The target is a DUF4176 domain-containing protein from Bacillaceae, possibly one domain of a longer chain. Its binding site spans several strands and adjoining loops, where a nanobody docks mainly through its CDR3 loop.

Target sequence: MQFSKEKLLPNGSIVLLKGGTKKIVIYGRKQLLMVEEPVMYDYIGCFYPEGYIDPDYTFVFNHDAIEEIIFVGFVDEEEEAFVGMLN

Starting nanobody: DVQLVESGGGLVQAGGSLRVSCAASGRTDSLNTMGWFRQAPGKEREFVAAITLSTGKTYYADSVKGRFTISRDSAKNTVYLQMNSLKPEDTAVYYCAAITVVPLRFSPEFADLAYWGQGTQVTVSS

This is the structural model for those sequences.
Amino acid sequence: MQFSKEKLLPNGSIVLLKGGTKKIVIYGRKQLLMVEEPVMYDYIGCFYPEGYIDPDYTFVFNHDAIEEIIFVGFVDEEEEAFVGMLN
Amino acid sequence: DVQLVESGGGLVQAGGSLRVSCAASGRTDSLNTMGWFRQAPGKEREFVAAITLSTGKTYYADSVKGRFTISRDSAKNTVYLQMNSLKPEDTAVYYCAAITVVPLRFSPEFADLAYWGQGTQVTVSS
């Protein structure tokens, strides 16, 4: 099933970003980056296959940065309910 | 889709200054960080400086701190690298890079997510 531009991908999804050649893993949604002014991003991710290491290898981005969805993560009733609360 | 064009490279004497620029064109609305890498002959490409477009936060390699300044214009699609107190060790091809993410902490590993320019040669003579 293909996700629309407006739907959040589930955790565990693997994507390629525009301009990028390295796959990344999504592990959070609707992340608030608290620098000097708070900014909310659709996703937080890390590199595939390495996974989370530390903040030096971690980044936030929006859905419009995605070039290709390689793998859509696990979805069940818990995921659907959680995403409904985020929207 | 995104093109990056560097300009402003050249030959300069040690102790001198030079400014290089990078203009981004095409589908640039998803870009969030732009910066510079350099590669000298026989060496690996190394990070120089970056700026996050959404926050304005800047990052520098230790070897250039206090000498180089990265900045952007009001259009947010052009970045500049002001290079002061140049040394022969700064001789390299300088590459512009642009990425769609905002890093939590900047790392050279983000080069794997980047669009790249063709490079501009900077040569510092003694």

Numbering is sequential along each chain, not an antibody scheme. All structures here are computer models, and their binding outcomes are predictions, not measurements. Each candidate makes replacements in the incumbent, the best binder so far, and is compared with it.

In CDR1, S30 rests against target D64. In CDR3, F110 packs on target F47, D56, Y57 and F59, while Y115 lies against target K18 and G19, hydrogen-bonding to the G19 backbone. What verdict describes the predicted binding consequence of S30G+F110L+Y115R?

Result: Decline. The drop is large, and no reliable pose emerges. Losing both aromatic rings may be responsible, but the replacements cannot be judged separately.

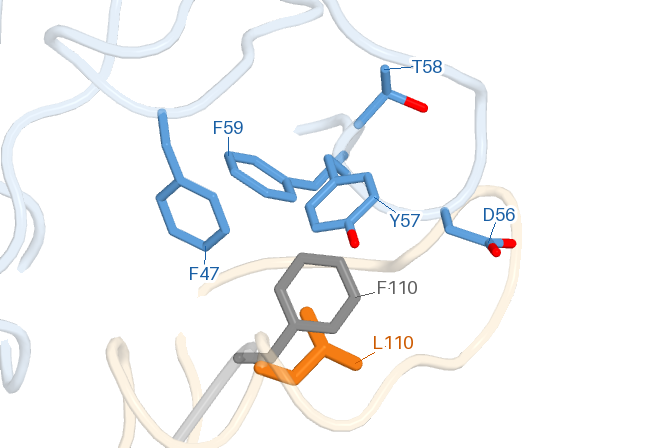
F110L near target F47, Y57 and F59, with the old side chain gray, the new one orange and target residues blue. Only one of the repeated predictions is pictured each time, with dashes for its possible hydrogen bonds; the text follows the consensus of the predictions, so the two can differ.

CDR3's R105 forms a salt bridge with target D56 and meets target P55 through packing and a backbone hydrogen bond. True or false: R105K is predicted to cost the binder some binding.

Result: False; modelled binding is retained. Lysine loses the P55 contacts but keeps the salt bridge, and binder D112 gains a backbone bond to target K22. Either positive side chain seems adequate. Without a gain, the incumbent stays.

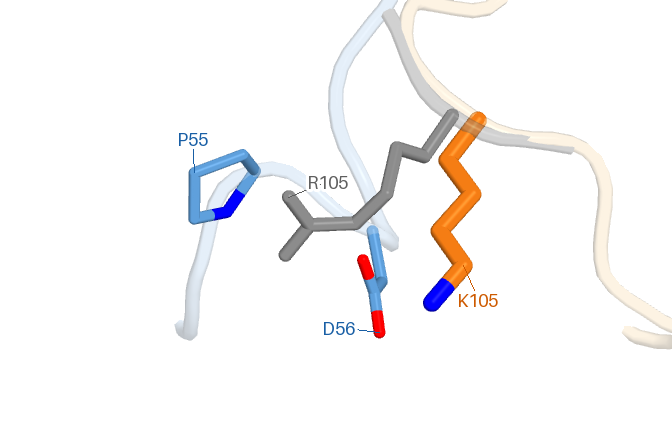
R105K beside target P55 and D56.

CDR3's L104 packs on target P55 and T58 and pairs with the T58 backbone, next to R105 on target D56 and F110 on the target's aromatic patch. Does L104A+R105S+F110W strengthen the modelled hold?

Result: No, predicted binding gets weaker. A104 keeps only the backbone bond, S105 touches D56 without a salt bridge, and W110 finds no stable contact. New packing of binder L113 on target I24 apparently cannot offset these combined losses.

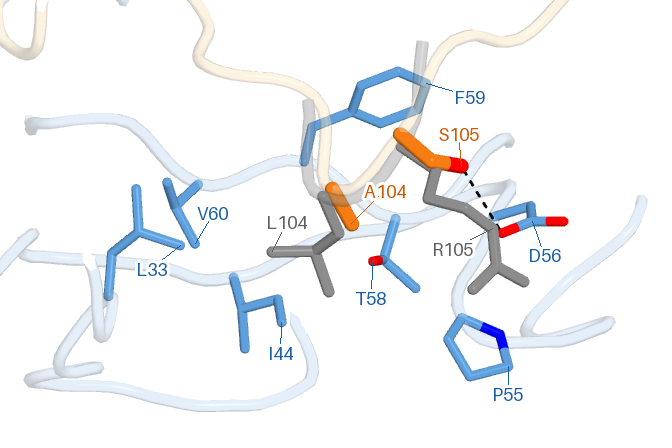
L104A and R105S near target P55, D56 and T58.

CDR3's P103 only grazes target T58 and F59, whereas S30 packs on target D64 and F110 on the aromatic patch. In which direction, if any, does S30T+P103R+F110L move predicted binding?

Result: Sharply downward, with no dependable docking. Removing proline could loosen the loop, and leucine offers less surface than phenylalanine, but neither explanation is isolated.

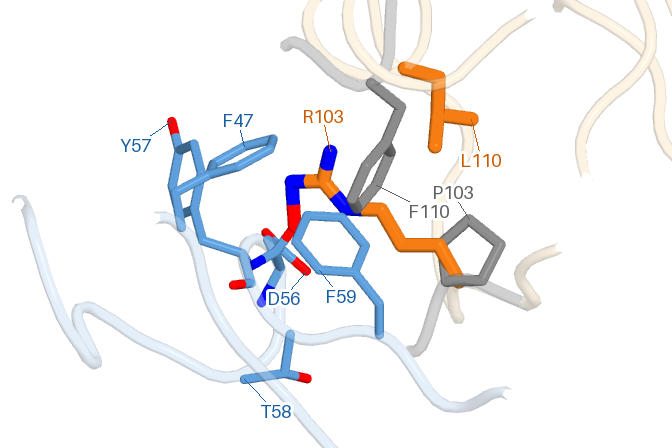
P103R and F110L near target F47, T58 and F59.

R27, in CDR1, has no lasting contact with the target. Is R27D a predicted gain-of-affinity replacement?

Result: No, computed affinity is essentially unchanged, and R27 stays. Aspartate does form a salt bridge with target K18, but such a pair may barely repay the cost of shedding water.

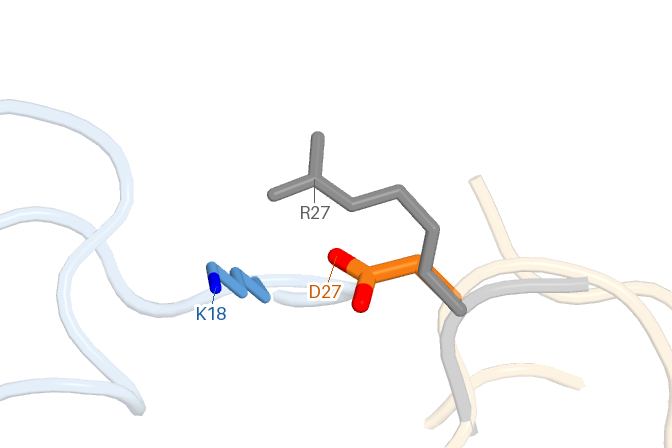
R27D beside target K18.

CDR3's A114 brushes target G19 and G20. Does modelled binding survive A114N intact?

Result: No, it is predicted to weaken greatly. Asparagine still brushes G19, so the contacts do not explain the loss. Its polar amide might disturb the loop's conformation.

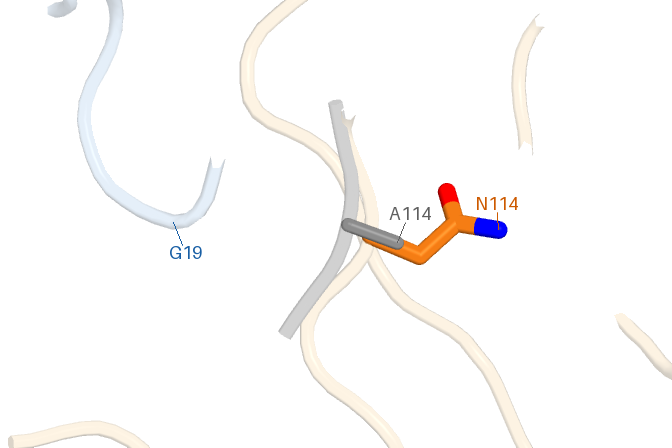
A114N beside target G19.

The incumbent keeps A114, at the fringe of target G19 and G20. What is the expected binding consequence of A114M?

Result: None. Methionine only skims G19, while binder E109 leaves target F47 and binder D29 approaches the like-charged target D64. Bulk alone therefore seems an unlikely cause of asparagine's penalty. Alanine remains.

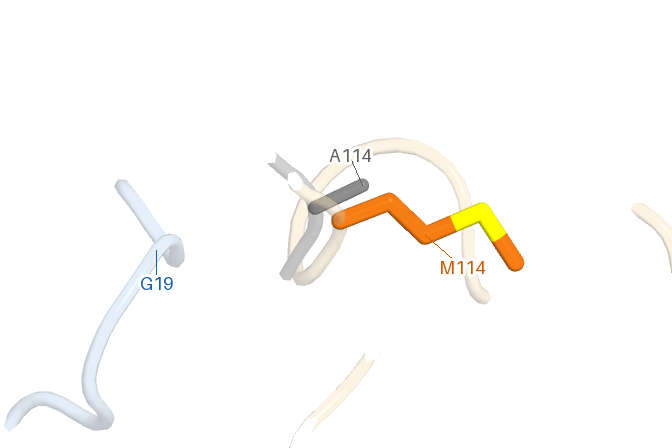
A114M beside target G19.

CDR3's E109 packs against target F47 and Y57. True or false: E109D would sacrifice some predicted binding.

Result: True, binding is lost in the model. Aspartate keeps Y57 but loses F47, plausibly because it is one methylene shorter and reaches less far.

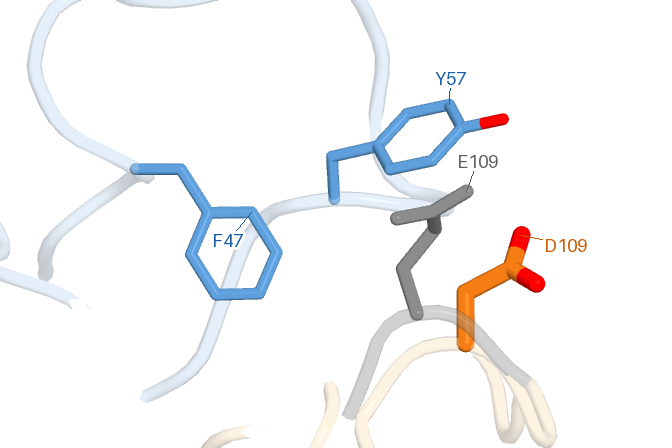
E109D near target F47 and Y57.

CDR3's A111 makes no steady target contact, unlike its neighbor F110 on the aromatic patch and S30 on target D64. Does S30I+F110L+A111E tighten the predicted grip?

Result: No, modelled binding weakens. I30 shifts to target K18, and neither L110 nor E111 engages the target. Binder T100 trades packing on target A65 for a bond to the K18 backbone, and binder E109 loses target F47. Every candidate replacing F110 has fared worse, suggesting that its ring matters, though it never changes alone.

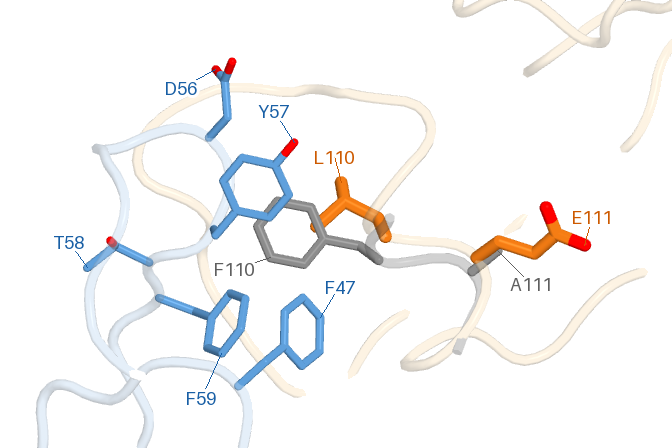
F110L and A111E near target F47, Y57 and F59.

N32, in CDR1, does not consistently touch the target. Which way, if at all, does N32L shift computed binding?

Result: Upward: predicted binding improves, and this candidate becomes the incumbent. Leucine packs on target Y41, probably supplying a nonpolar surface that suits the ring better than an amide does. Binder S30 gains a hydrogen bond to the target D64 backbone, although binder V102 stops packing on target V60.

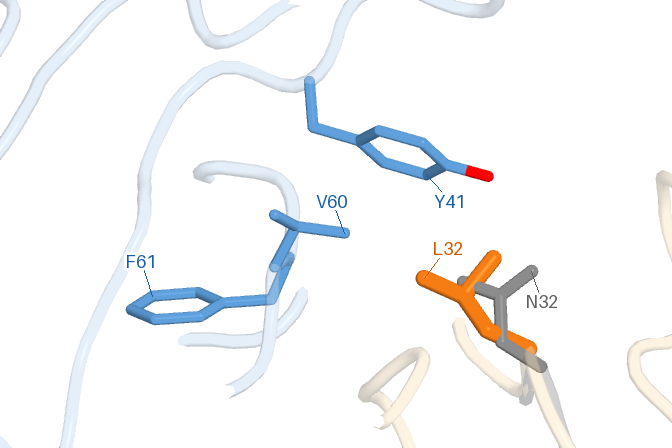
N32L near target Y41, V60 and F61.

CDR3's T100 sits against target K18 and A65. Is T100Y expected to raise affinity?

Result: No, it greatly reduces predicted affinity. Tyrosine touches the same partners and binder V102 regains target V60, but binder S30 loses its bond to target D64. The large ring may crowd a space suited to threonine, though the contacts alone hardly explain so steep a fall.

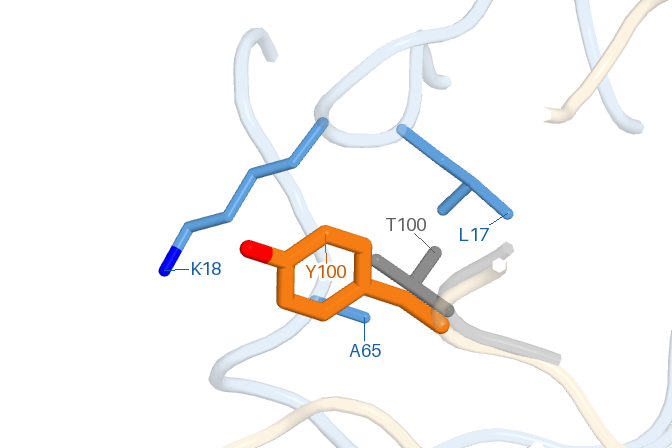
T100Y near target L17, K18 and A65.

CDR2's S54 now barely reaches target Y41, R105 pairs with target D56, and CDR3's L113 packs on target F47 and F59. Does predicted binding come through S54L+R105K+L113R intact?

Result: No, it weakens severely in the model. L54 grazes target V39 and Y41, K105 keeps the salt bridge, and R113 stays against both rings. Binder T55 gains target V35 and V39, but the S30 bond to target D64 and F110's packing on target Y57 disappear. Since R105K alone was neutral earlier, a charge pressed against hydrophobic rings at 113 is a likely, unproven cause.

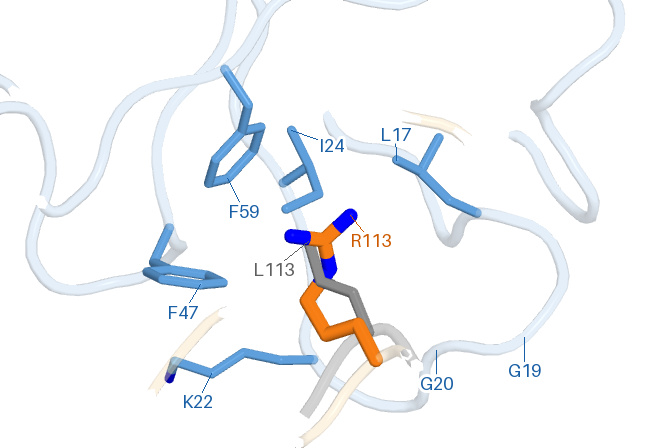
L113R near target I24, F47 and F59.

Along CDR3, R105 forms its salt bridge with target D56, S107 lightly touches the same residue, and P108 has no regular partner. Which verdict captures the modelled binding effect of R105K+S107N+P108N?

Result: Improvement. This candidate becomes the incumbent. N107 hydrogen-bonds to the D56 backbone, K105 packs on D56 without a salt bridge, and N108 stays unengaged. Binder D112 gains a backbone bond to target K22, while binder L104 and F110 stop packing on target T58 and Y57, respectively. The new bonds may outweigh those losses, but the credit belongs to the set.

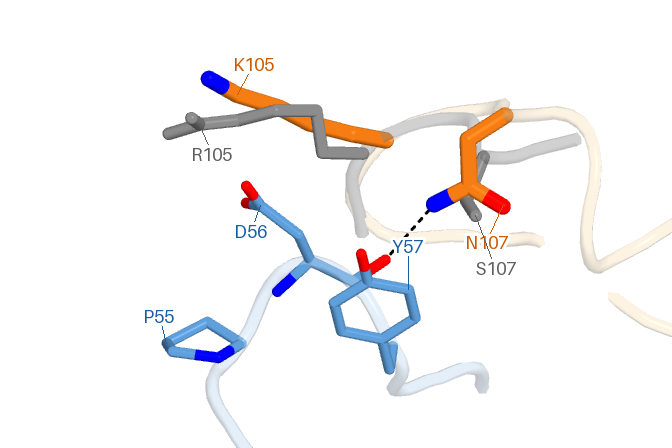
R105K and S107N near target P55, D56 and Y57.

In this incumbent, E109 still lies against target F47 and Y57. True or false: E109S is expected to give up some binding.

Result: True, computed binding falls. Serine touches only Y57, and binder D112 loses its backbone bond to target K22, although binder L104 regains packing on target T58. Serine is probably too short to span both rings.

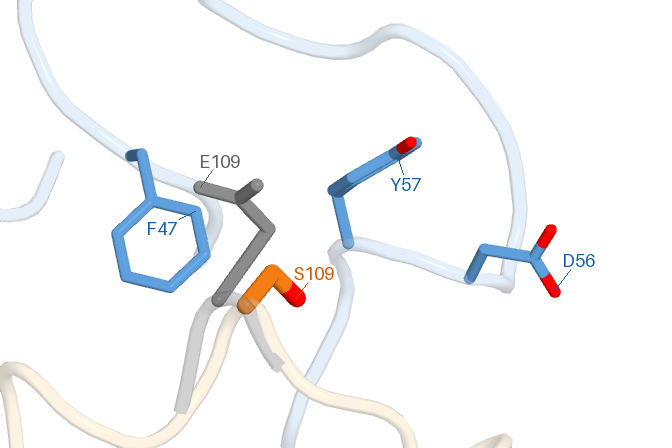
E109S near target F47, D56 and Y57.

CDR3's V101 packs on target F59 and F61, K105 on target D56, and Y115 on target K18 and G19. Does V101I+K105L+Y115Q strengthen the computed hold?

Result: No, predicted binding gets weaker. I101 and L105 keep their partners, but Q115 retains only packing on G19. Binder S30 loses hydrogen bonds to target K18 and D64, binder T100 leaves K18, and binder R27 nears that like-charged lysine. Disruption around K18 may explain the decline, without singling out one replacement.

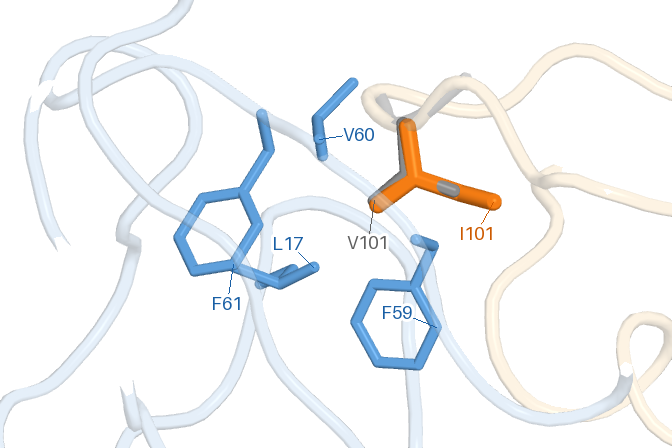
V101I near target L17, F59 and F61.

Besides packing on target K18 and G19, Y115 hydrogen-bonds to the G19 backbone. In what direction, if any, does Y115F move predicted binding?

Result: No directional change, so tyrosine stays. Phenylalanine loses the hydrogen bond but keeps both packing contacts, suggesting that the ring matters more than the hydroxyl.

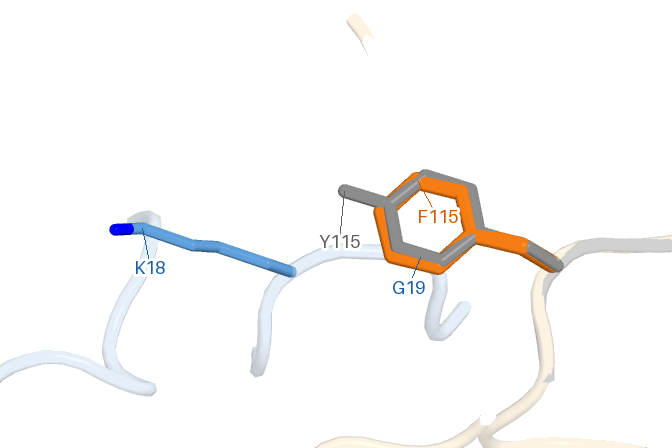
Y115F beside target K18 and G19.

E109 contacts target F47 and Y57 in a binder that now carries L32, K105, N107 and N108. Is E109D a modelled gain-of-affinity replacement in this setting?

Result: No, predicted affinity is about unchanged, and glutamate stays. This time aspartate reaches both rings. The altered loop may bring it closer, which would explain why the same replacement was costly earlier.

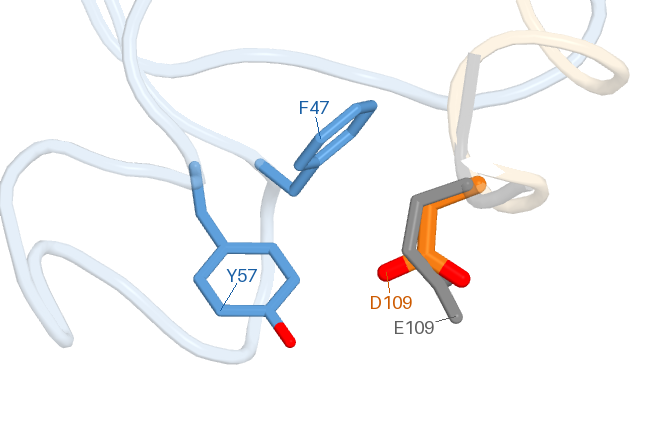
E109D near target F47 and Y57.

CDR3's V102 packs on target Y41 and forms a backbone hydrogen bond with target V60. Does computed binding survive V102M intact?

Result: No, it is predicted to weaken. Methionine keeps the backbone bond but packs on V60 instead of Y41. Compact, branched valine probably fits against the ring better than a long, flexible chain.

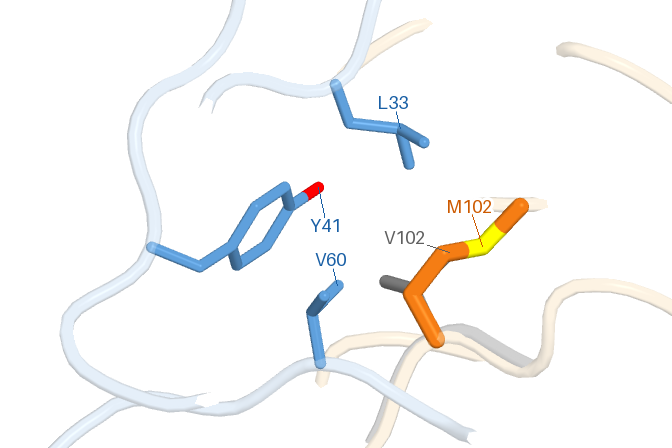
V102M near target L33, Y41 and V60.

The best design overall carries N32L+R105K+S107N+P108N. It is predicted to bind far better than the starting nanobody, with a confidently modelled interface.

Final nanobody: DVQLVESGGGLVQAGGSLRVSCAASGRTDSLLTMGWFRQAPGKEREFVAAITLSTGKTYYADSVKGRFTISRDSAKNTVYLQMNSLKPEDTAVYYCAAITVVPLKFNNEFADLAYWGQGTQVTVSS

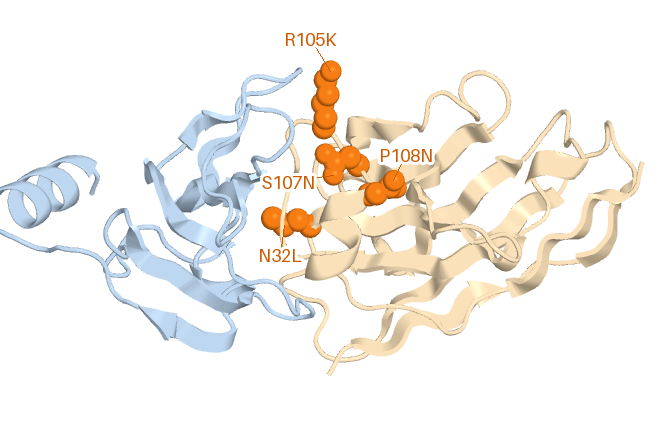
The final complex, with the target pale blue, the binder pale orange and side chains that differ from the start as orange spheres.

The predictions favor a binder that covers the target's aromatic residues with well-fitted nonpolar side chains: L32 and V102 on target Y41, V101 on target F59 and F61, and F110 and L113 on target F47 and F59. Backbone bonds from binder V102, L104 and D112 to target V60, T58, T21 and K22 anchor CDR3. Around that core, they favor small polar S30 and T100 near target K18, D64 and A65, an aromatic ring at binder 115 against target K18 and G19, and enough reach at binder 109 to meet target F47 and Y57. Near target D56, they favor binder K105, N107 and N108 together, even without a salt bridge.

The models disfavor tyrosine at binder 100, methionine at 102, serine at 109 and asparagine at 114. Replacing binder F110 or putting a charge at 113 also looks risky, though that evidence comes only from combined replacements.